The site on this target, the ABC transporter Uup C-terminal domain-containing protein from Rubrobacteraceae, posed a problem of mixed charge. Its largely helical surface set glutamates and aspartates among arginines, with only scattered hydrophobic side chains. A charged group brought in to pair with one residue could therefore end up beside another that repelled it.

Target sequence: MEREGPEVRAGKERRMAMAEEIRKLELVRDRLRGVEEIAQTYPEGHDMRTRLDDLHLERVISAVEEELRDLWDRTLHPRGT

The starting binder was an antibody Fv with these sequences: VH: QVQLVQSGAEVKKPGASVKVSCKASGYTFTNRKMHWVRQAPGQGLEWIGKIKPYDGETHFNQKFEDRATLTVDRSTSTVYMELSSLRSEDTAVYYCAKDRYENMDYWGQGTTVTVSS VL: DIQMTQSPSSLSASVGDRVTITCRTSGNIHNYLAWYQQKPGKAPKLLIYNANKLQDAVPSRFSGSGSGTDYTLTISSLQPEDFATYYCQHNMYLPYTFGGGTKVEIK

Co-folded model of the target and the binder:
Amino acid sequence: MEREGPEVRAGKERRMAMAEEIRKLELVRDRLRGVEEIAQTYPEGHDMRTRLDDLHLERVISAVEEELRDLWDRTLHPRGT
Amino acid sequence: QVQLVQSGAEVKKPGASVKVSCKASGYTFTNRKMHWVRQAPGQGLEWIGKIKPYDGETHFNQKFEDRATLTVDRSTSTVYMELSSLRSEDTAVYYCAKDRYENMDYWGQGTTVTVSS
Amino acid sequence: DIQMTQSPSSLSASVGDRVTITCRTSGNIHNYLAWYQQKPGKAPKLLIYNANKLQDAVPSRFSGSGSGTDYTLTISSLQPEDFATYYCQHNMYLPYTFGGGTKVEIK
Repeated sequence: MEREGPEVRAGKERRMAMAEEIRKLELVRDRLRGVEEIAQTYPEGHDMRTRLDDLHLERVISAVEEELRDLWDRTLHPRGT
Repeated sequence: QVQLVQSGAEVKKPGASVKVSCKASGYTFTNRKMHWVRQAPGQGLEWIGKIKPYDGETHFNQKFEDRATLTVDRSTSTVYMELSSLRSEDTAVYYCAKDRYENMDYWGQGTTVTVSS
Repeated sequence: DIQMTQSPSSLSASVGDRVTITCRTSGNIHNYLAWYQQKPGKAPKLLIYNANKLQDAVPSRFSGSGSGTDYTLTISSLQPEDFATYYCQHNMYLPYTFGGGTKVEIK
């Protein structure tokens, strides 16, 4: 009977937690992109377009994308990177 | 509709600098980054860098970091790319391109820069 | 830097053919990949983003697939206006890099 050591088990648990965090952020990004796409259906100059542009959704989406790239980089370099 | 209009062709000597403009219209200028890409004759595409017009923050391909400068004029919705210490291998068509989620969804018409002695 | 290797470098095909272009990456780019079309004398045009998402106004005969380090652009029924060079590009890590291109010629 073969059993995982505590260090192997801890590494597997960190990878699973990171993968779940990535999946959640991908969902967040996809939902935000959908909202921003709907917001962009208002024509330029429309009052609602101006109000929605002031929310800076594109910057929020970019921040989520940057975090996703960072999380992916950490899964490639998991130990203290 | 989105439109990016670039400045005209340039002929330069080695060691000179060139500054290419890219005037944007048809979208909220400060909401999207602007990328710069070049293409040498008969060659593929090479990413130079990007700028956030909102705050002027830039990121560069390290190959160009010491010679390239990106700036914005928000009042005219214009981005500028300056490349210094020109060499003959800098001969290329230079494009600006509008960002959408780190993809380049609209491109300027291109500016030919020729560097020759 | 992530290196992008496209194949083939060129191909000839007839109108109506199914065309497949591949892009291999030197590291996992997690679907942060775009496909661009460039016609002679013109700027590139975005076709596919995030590996498999069709850009607005791009005909449905274009599709993207793949994951990890292996990605594919497919043109299901080649049209005369599809004569062009096609580039893959990753936006996973800075600097963003392009593949060497695939020139598609119509027989």

All structures and outcomes here came from computational prediction, and none was measured in a laboratory. Residues are numbered sequentially along each chain, not by an antibody scheme. Binder positions are marked heavy-chain or light-chain, and their contact partners belong to the target. Each mutant was built on and compared with the template, meaning the best design up to that point. The first template was the starting Fv, which the prediction could not place on the target with confidence.

## Mutant 1: heavy-chain Y101F

With heavy-chain Y101F in place in CDR-H3, the binder was predicted to bind about as well as the template. The phenylalanine lay against target R33 and I61, a reasonable setting for a ring, since an arginine's stem and an isoleucine both offer nonpolar surface. The template had no reliable pose for comparison, but removing the hydroxyl seemed to matter little at this stage. The mutation was not kept.

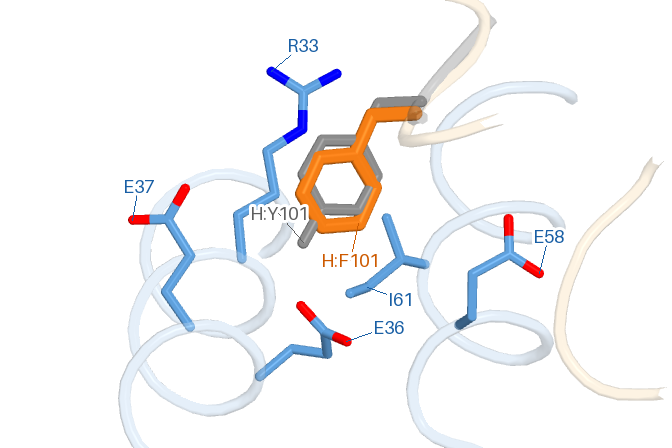
Heavy-chain Y101F near R33, E36, E37, E58 and I61, with the old side chain in gray, the new one in orange and target residues in blue. These views use one predicted model apiece and draw its polar contacts as dashes; the discussion ignores those that don't recur across predictions.

## Mutant 2: heavy-chain K33L

Introducing heavy-chain K33L in CDR-H1 left predicted binding about where it was. The leucine found no consistent partner on the target, so exchanging a charge for a hydrophobic group brought no visible benefit. The lysine stayed.

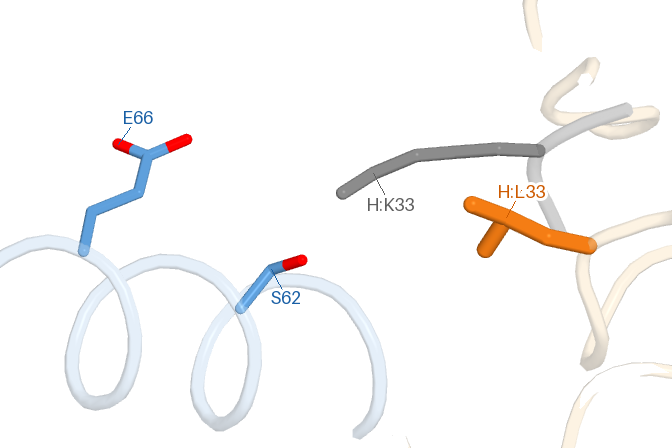
Heavy-chain K33L with target S62 and E66.

## Mutant 3: heavy-chain N31W

The expected effect of heavy-chain N31W, also in CDR-H1, was detrimental to affinity. Neither mutant nor template settled into a credible pose, so no contact explained the drop. A bulky indole may have been a poor substitute for a small amide able to both donate and accept hydrogen bonds. The asparagine was retained.

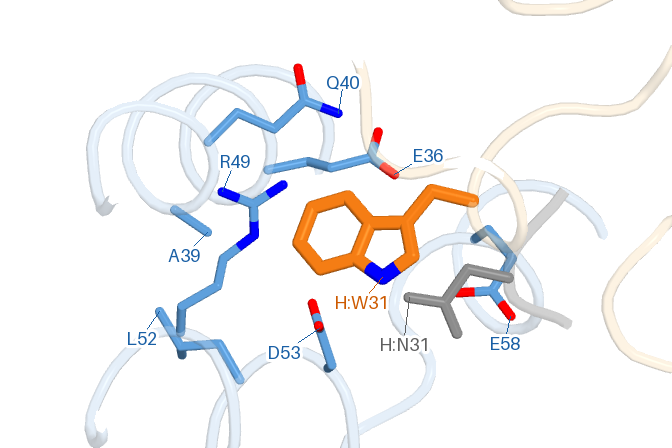
Heavy-chain N31W with target residues including E36, Q40, R49, D53 and E58.

## Mutant 4: light-chain Y32R

Light-chain Y32R in CDR-L1 had a negative effect on modelled binding. The mutation replaced an aromatic ring with a flexible positive side chain, a possible liability on a surface already carrying many arginines. The binder's placement remained uncertain, however, and the cause could not be traced. The template was unchanged.

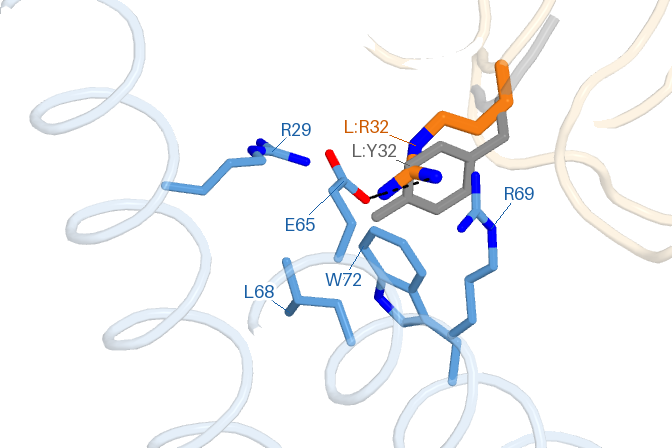
Light-chain Y32R with target R29, E65, L68, R69 and W72.

## Mutant 5: heavy-chain Y101V

Heavy-chain Y101V underperformed the template in the prediction and was dropped. It yielded no dependable pose. Since phenylalanine had been tolerated here, hydrophobicity alone was apparently not enough, and the short, branched valine may have lacked the necessary reach.

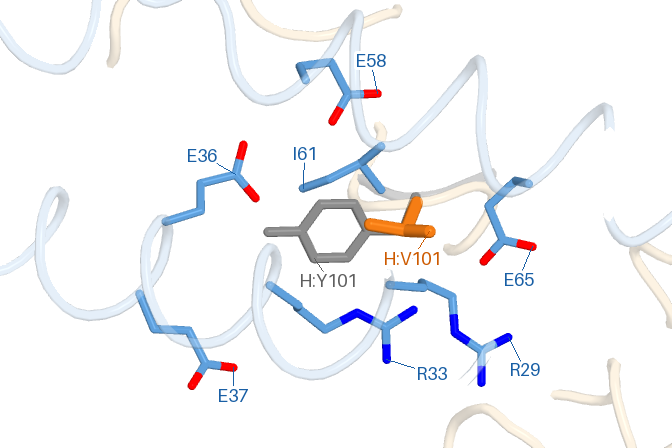
Heavy-chain Y101V with target residues including R33, E36, E58 and I61.

## Mutant 6: heavy-chain E102D

The heavy-chain E102D mutant, altered in CDR-H3, had higher predicted affinity than the template. The binder now took a defined position, with the aspartate forming a salt bridge to target R69. Both acids carry the same charge, so the gain probably came from geometry: aspartate is shorter by a methylene and holds its carboxylate with less freedom. This mutant became the template.

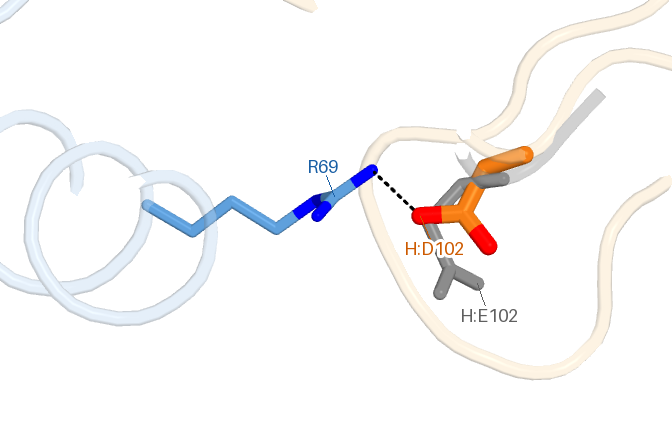
Heavy-chain E102D with target R69.

## Mutant 7: heavy-chain Y101R

Carrying heavy-chain Y101R, the binder was expected to hold the target about as well as the new template did. The tyrosine had rested on R33 and I61 and hydrogen-bonded to E36. The arginine made a salt bridge with E36 and lay along E58 and I61.

Elsewhere, heavy-chain R32 gained a salt bridge to E58 and light-chain Y32 met W72. Against that, heavy-chain D99 came close to the like-charged E58, heavy-chain T28 lost its hydrogen bonds to R49 and D53, and heavy-chain N31 lost its bond to D53. Gains and losses seemed to cancel, and the template stood.

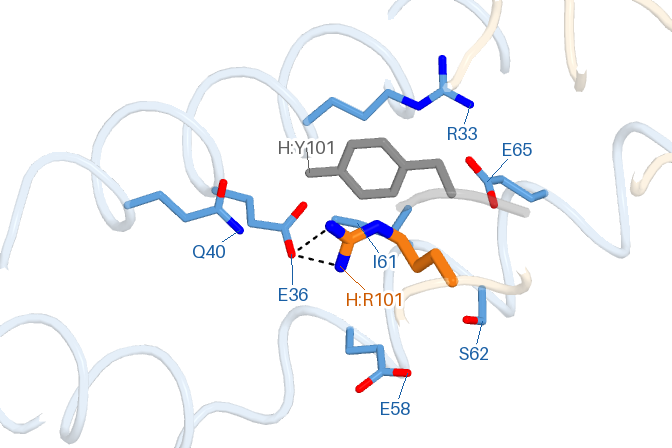
Heavy-chain Y101R with target residues including R33, E36, E58, I61 and E65.

## Mutant 8: heavy-chain Y54W

Introducing heavy-chain Y54W in CDR-H2 raised predicted binding. The tyrosine had leaned on target R59, and the larger tryptophan covered both R59 and S62. An indole offers a broad, electron-rich face that suits an arginine side chain, which may account for the gain.

CDR-H1 contacts shifted too. Heavy-chain T30 gained hydrogen bonds to R59, and heavy-chain N31 switched from the side chain of D53 to its backbone. The hydrogen bond from heavy-chain T28 to R49 and the salt bridge from heavy-chain R100 to E37 disappeared. The tryptophan joined heavy-chain D102 in the template.

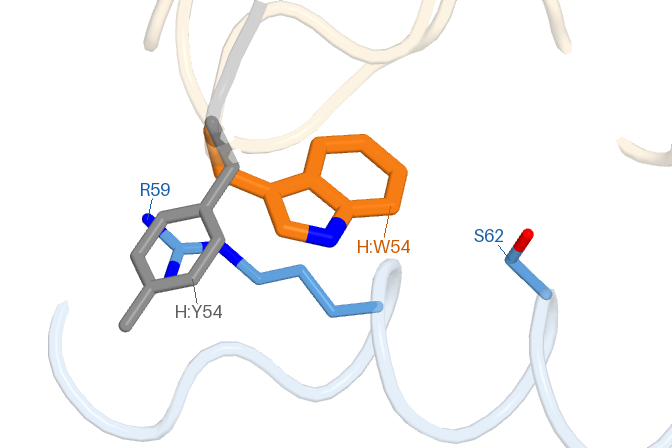
Heavy-chain Y54W with target R59 and S62, the old binder laid onto the new pose.

## Mutant 9: heavy-chain R100L/light-chain H30L

The computed effect of heavy-chain R100L/light-chain H30L on affinity was unfavorable. In CDR-H3, the arginine had formed a salt bridge with E36, whereas the leucine made no lasting contact. In CDR-L1, the leucine kept the histidine's packing against W72 and extended it to L76, although light-chain Y93 lost its own contact with L76.

Heavy-chain Y101 also lost a hydrogen bond to the R33 backbone. Light-chain Y32 gained one to E65, and heavy-chain D102 no longer sat close to that acid, but these changes evidently did not compensate. The missing salt bridge was the likeliest cause, though neither mutation was tested alone. Both were discarded.

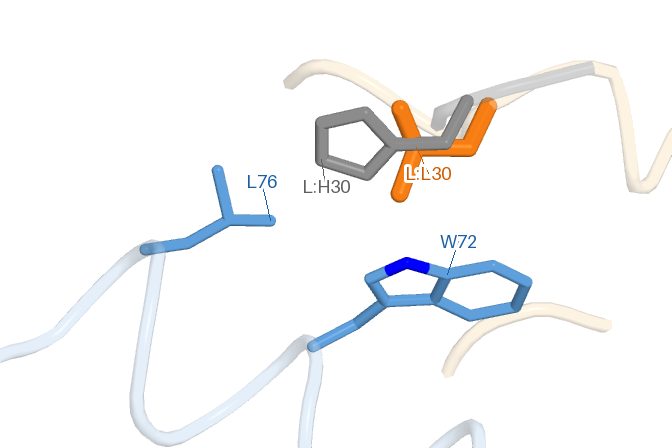
Light-chain H30L with target W72 and L76.

## Mutant 10: heavy-chain Y27L/N31K

The effect of heavy-chain Y27L/N31K on predicted binding was strongly negative. Within CDR-H1, the tyrosine had only grazed E44, and its replacement had no regular partner. The asparagine had been far more involved, hydrogen-bonding to H56, R59 and the D53 backbone while resting against E58.

The lysine kept the backbone bond and packed against D53 and H56, but lost the hydrogen bonds to H56 and R59. Heavy-chain T28 let go of D53 and heavy-chain T30 lost a bond to R59, while light-chain M92 gained a backbone bond to R69. Disruption of the polar network seemed the main cost, but the tyrosine could also have supported the loop's shape. Neither mutation was kept.

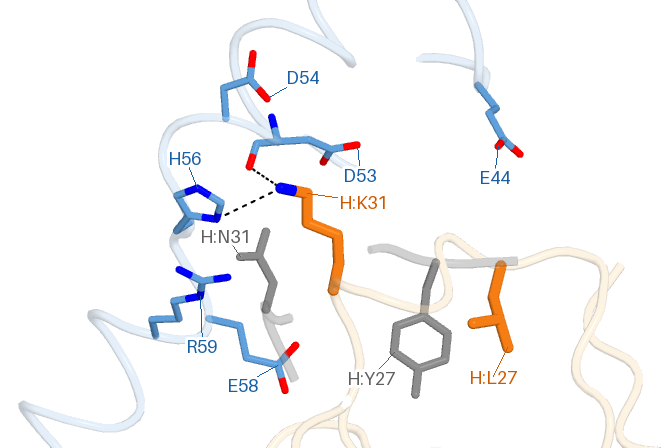
Heavy-chain Y27L/N31K with target residues including E44, D53, H56, E58 and R59.

## Mutant 11: heavy-chain R100G/Y101I

Heavy-chain R100G/Y101I fell far short of the template in modelled binding. The arginine's salt bridge to E36 had sat beside the tyrosine's packing on R33 and I61 and its hydrogen bonds to E36 and the R33 backbone. With both replaced, the binder could no longer be placed reliably. Neither glycine nor isoleucine has a side chain that can pair with a carboxylate, and glycine may also have loosened CDR-H3. Their separate effects were unknown, and the pair was rejected.

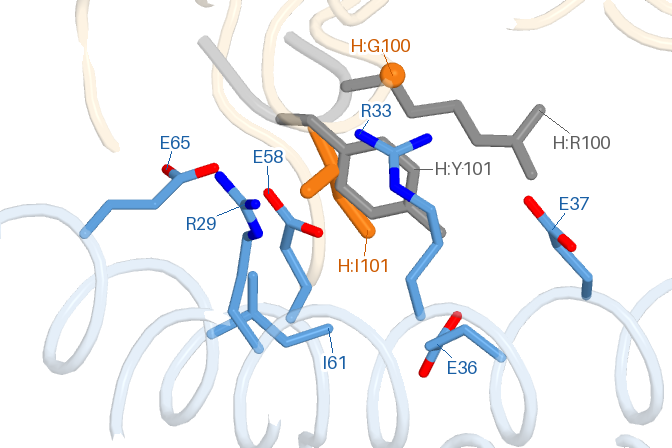
Heavy-chain R100G/Y101I with target residues including R33, E36, E37, E58 and I61.

## Mutant 12: heavy-chain Y101R

Heavy-chain Y101R, now on the template containing heavy-chain W54, gave lower predicted affinity. The tyrosine's hydrogen bonds gave way to salt bridges with E36 and E37, and the arginine packed against R33, E58 and I61. That put its positive charge close to the charge of target R33.

Light-chain M92 gained a backbone bond to R69, but CDR-H1 loosened: heavy-chain T28 lost packing on D53, heavy-chain T30 a hydrogen bond to R59, and heavy-chain N31 packing on E58. Repulsion and these losses plausibly outweighed the new salt bridges. The template kept its tyrosine.

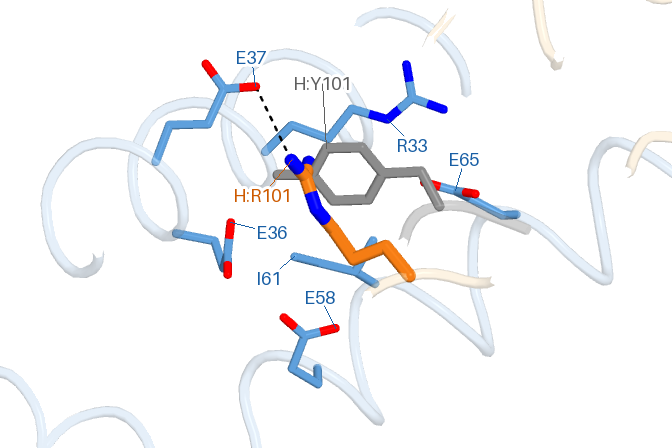
Heavy-chain Y101R with target R33, E36, E37, E58, I61 and E65.

## Mutant 13: heavy-chain R32H/Y101R

With heavy-chain R32H/Y101R in place, the binder was predicted to bind much better than the template. Heavy-chain R32 in CDR-H1 had formed salt bridges with E36 and E58, whereas the histidine simply packed against E58. Heavy-chain R101 took over those salt bridges, made a backbone hydrogen bond to E58, and lay along E36, E58, I61 and E65. Unlike the tyrosine, or the arginine in mutant 12, it stayed clear of R33.

Light-chain Y32 gained packing and a hydrogen bond with E65, and light-chain M92 a backbone bond to R69. Heavy-chain D102 was relieved of its closeness to E65 but lost some packing on R69, as heavy-chain N31 did on E58.

The only difference from mutant 12 was heavy-chain R32H, so that mutation was decisive in this background, although it was never tried alone. A likely reading was that arginines at heavy-chain positions 32 and 101 competed for the same acids, and the smaller, mostly neutral histidine made room. Both mutations entered the template.

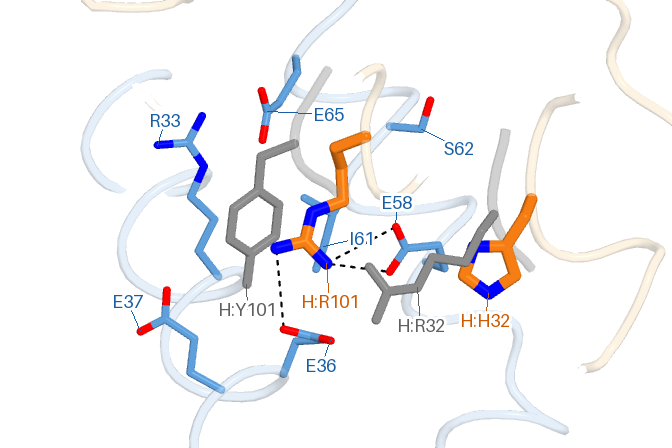
Heavy-chain R32H/Y101R with target residues including R33, E36, E58, I61 and E65.

## Mutant 14: heavy-chain R101S

Introducing heavy-chain R101S lowered expected binding. The serine kept the backbone bond to E58 and hydrogen-bonded to R33 and E58, but it replaced neither the salt bridges nor the extended packing. Heavy-chain R100 now lay against the like-charged R33, while light-chain Y32 and M92 lost hydrogen bonds to R29 and R69, respectively. This suggested that the arginine's length and charge were contributing in their own right, and it was retained.

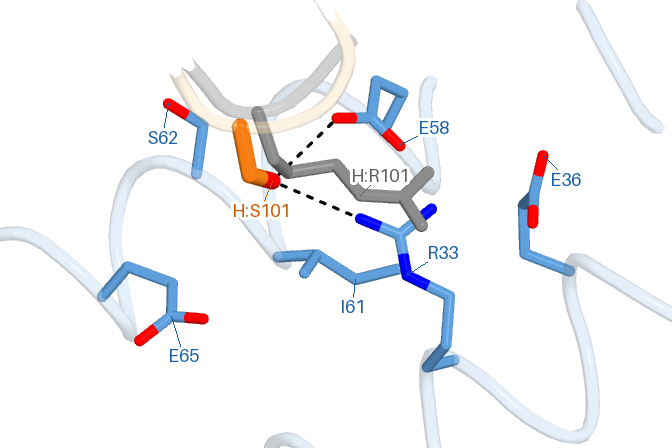
Heavy-chain R101S with target residues including R33, E36, E58 and I61.

## Mutant 15: heavy-chain N31D/light-chain N91D

The predicted effect of heavy-chain N31D/light-chain N91D on affinity was severely detrimental. Heavy-chain N31 had hydrogen-bonded to H56, R59 and both the side chain and backbone of D53, and the aspartate kept only the bond to H56. It lacks the amide's donor group and would bring negative charge near D53 and E58.

In CDR-L3, light-chain D91 preserved the backbone bond to R69 and added a salt bridge with it. Elsewhere, heavy-chain T28 lost its bond to D53, heavy-chain R101 its packing on E36, and light-chain Y32 its bond to E65. The contacts pointed to the heavy-chain mutation as the larger cost, without isolating it. Neither was adopted.

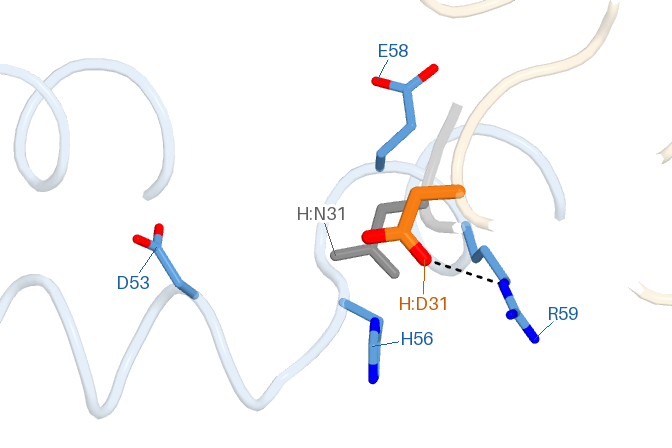
Heavy-chain N31D with target D53, H56, E58 and R59.

## The resulting design

The best design was mutant 13, carrying heavy-chain R32H/Y54W/Y101R/E102D and the original light chain. It had a confidently modelled interface and was predicted to bind far better than the starting Fv.

Final sequences: VH: QVQLVQSGAEVKKPGASVKVSCKASGYTFTNHKMHWVRQAPGQGLEWIGKIKPWDGETHFNQKFEDRATLTVDRSTSTVYMELSSLRSEDTAVYYCAKDRRDNMDYWGQGTTVTVSS VL: DIQMTQSPSSLSASVGDRVTITCRTSGNIHNYLAWYQQKPGKAPKLLIYNANKLQDAVPSRFSGSGSGTDYTLTISSLQPEDFATYYCQHNMYLPYTFGGGTKVEIK

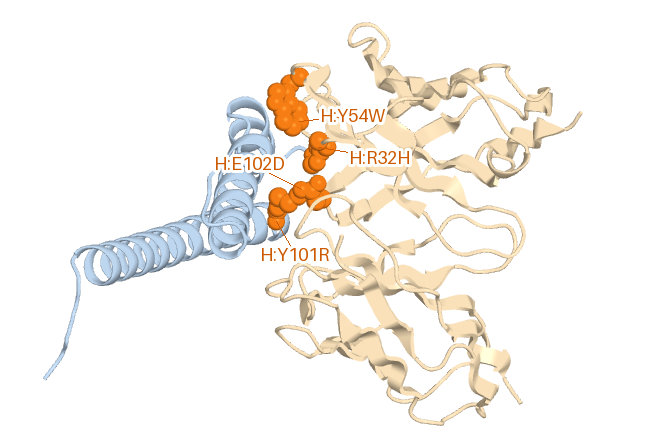
The whole final complex, with the target in pale blue, the binder in pale orange and side chains that differ from the start as orange spheres.

## What this target wants from a binder

At the center of the site, the predictions favored long positive side chains in CDR-H3: heavy-chain R100 against E36, and heavy-chain R101 spanning E36 and E58 and lying over I61. The latter paid off only with histidine replacing arginine at heavy-chain position 32. The target's own arginines were best met by a short acid, heavy-chain D102 at R69, and a broad aromatic, heavy-chain W54 at R59.

Around D53, H56 and R59, the models favored small neutral hydrogen-bonding groups, with heavy-chain N31 flanked by T28 and T30. Every mutant that replaced this asparagine was predicted to bind worse. Heavy-chain K33 bonded to S62 and heavy-chain K52 paired with E66, though the former's value was not established and the latter was never varied. Light-chain Y32 bridged R29, E65 and R69, the backbone of light-chain N91 and M92 held R69, and light-chain H30, M92 and Y93 covered W72, with the tyrosine also reaching D73 and L76.

The predictions argued against bulk or charge at heavy-chain position 31, short side chains at heavy-chain position 101, giving up heavy-chain R100, and arginine at light-chain position 32, although some of this evidence came from paired mutations or uncertain poses. They also cautioned against crowding arginines onto the same acids or next to target R33. An added salt bridge was favored when it left the surrounding hydrogen bonds and packing largely intact.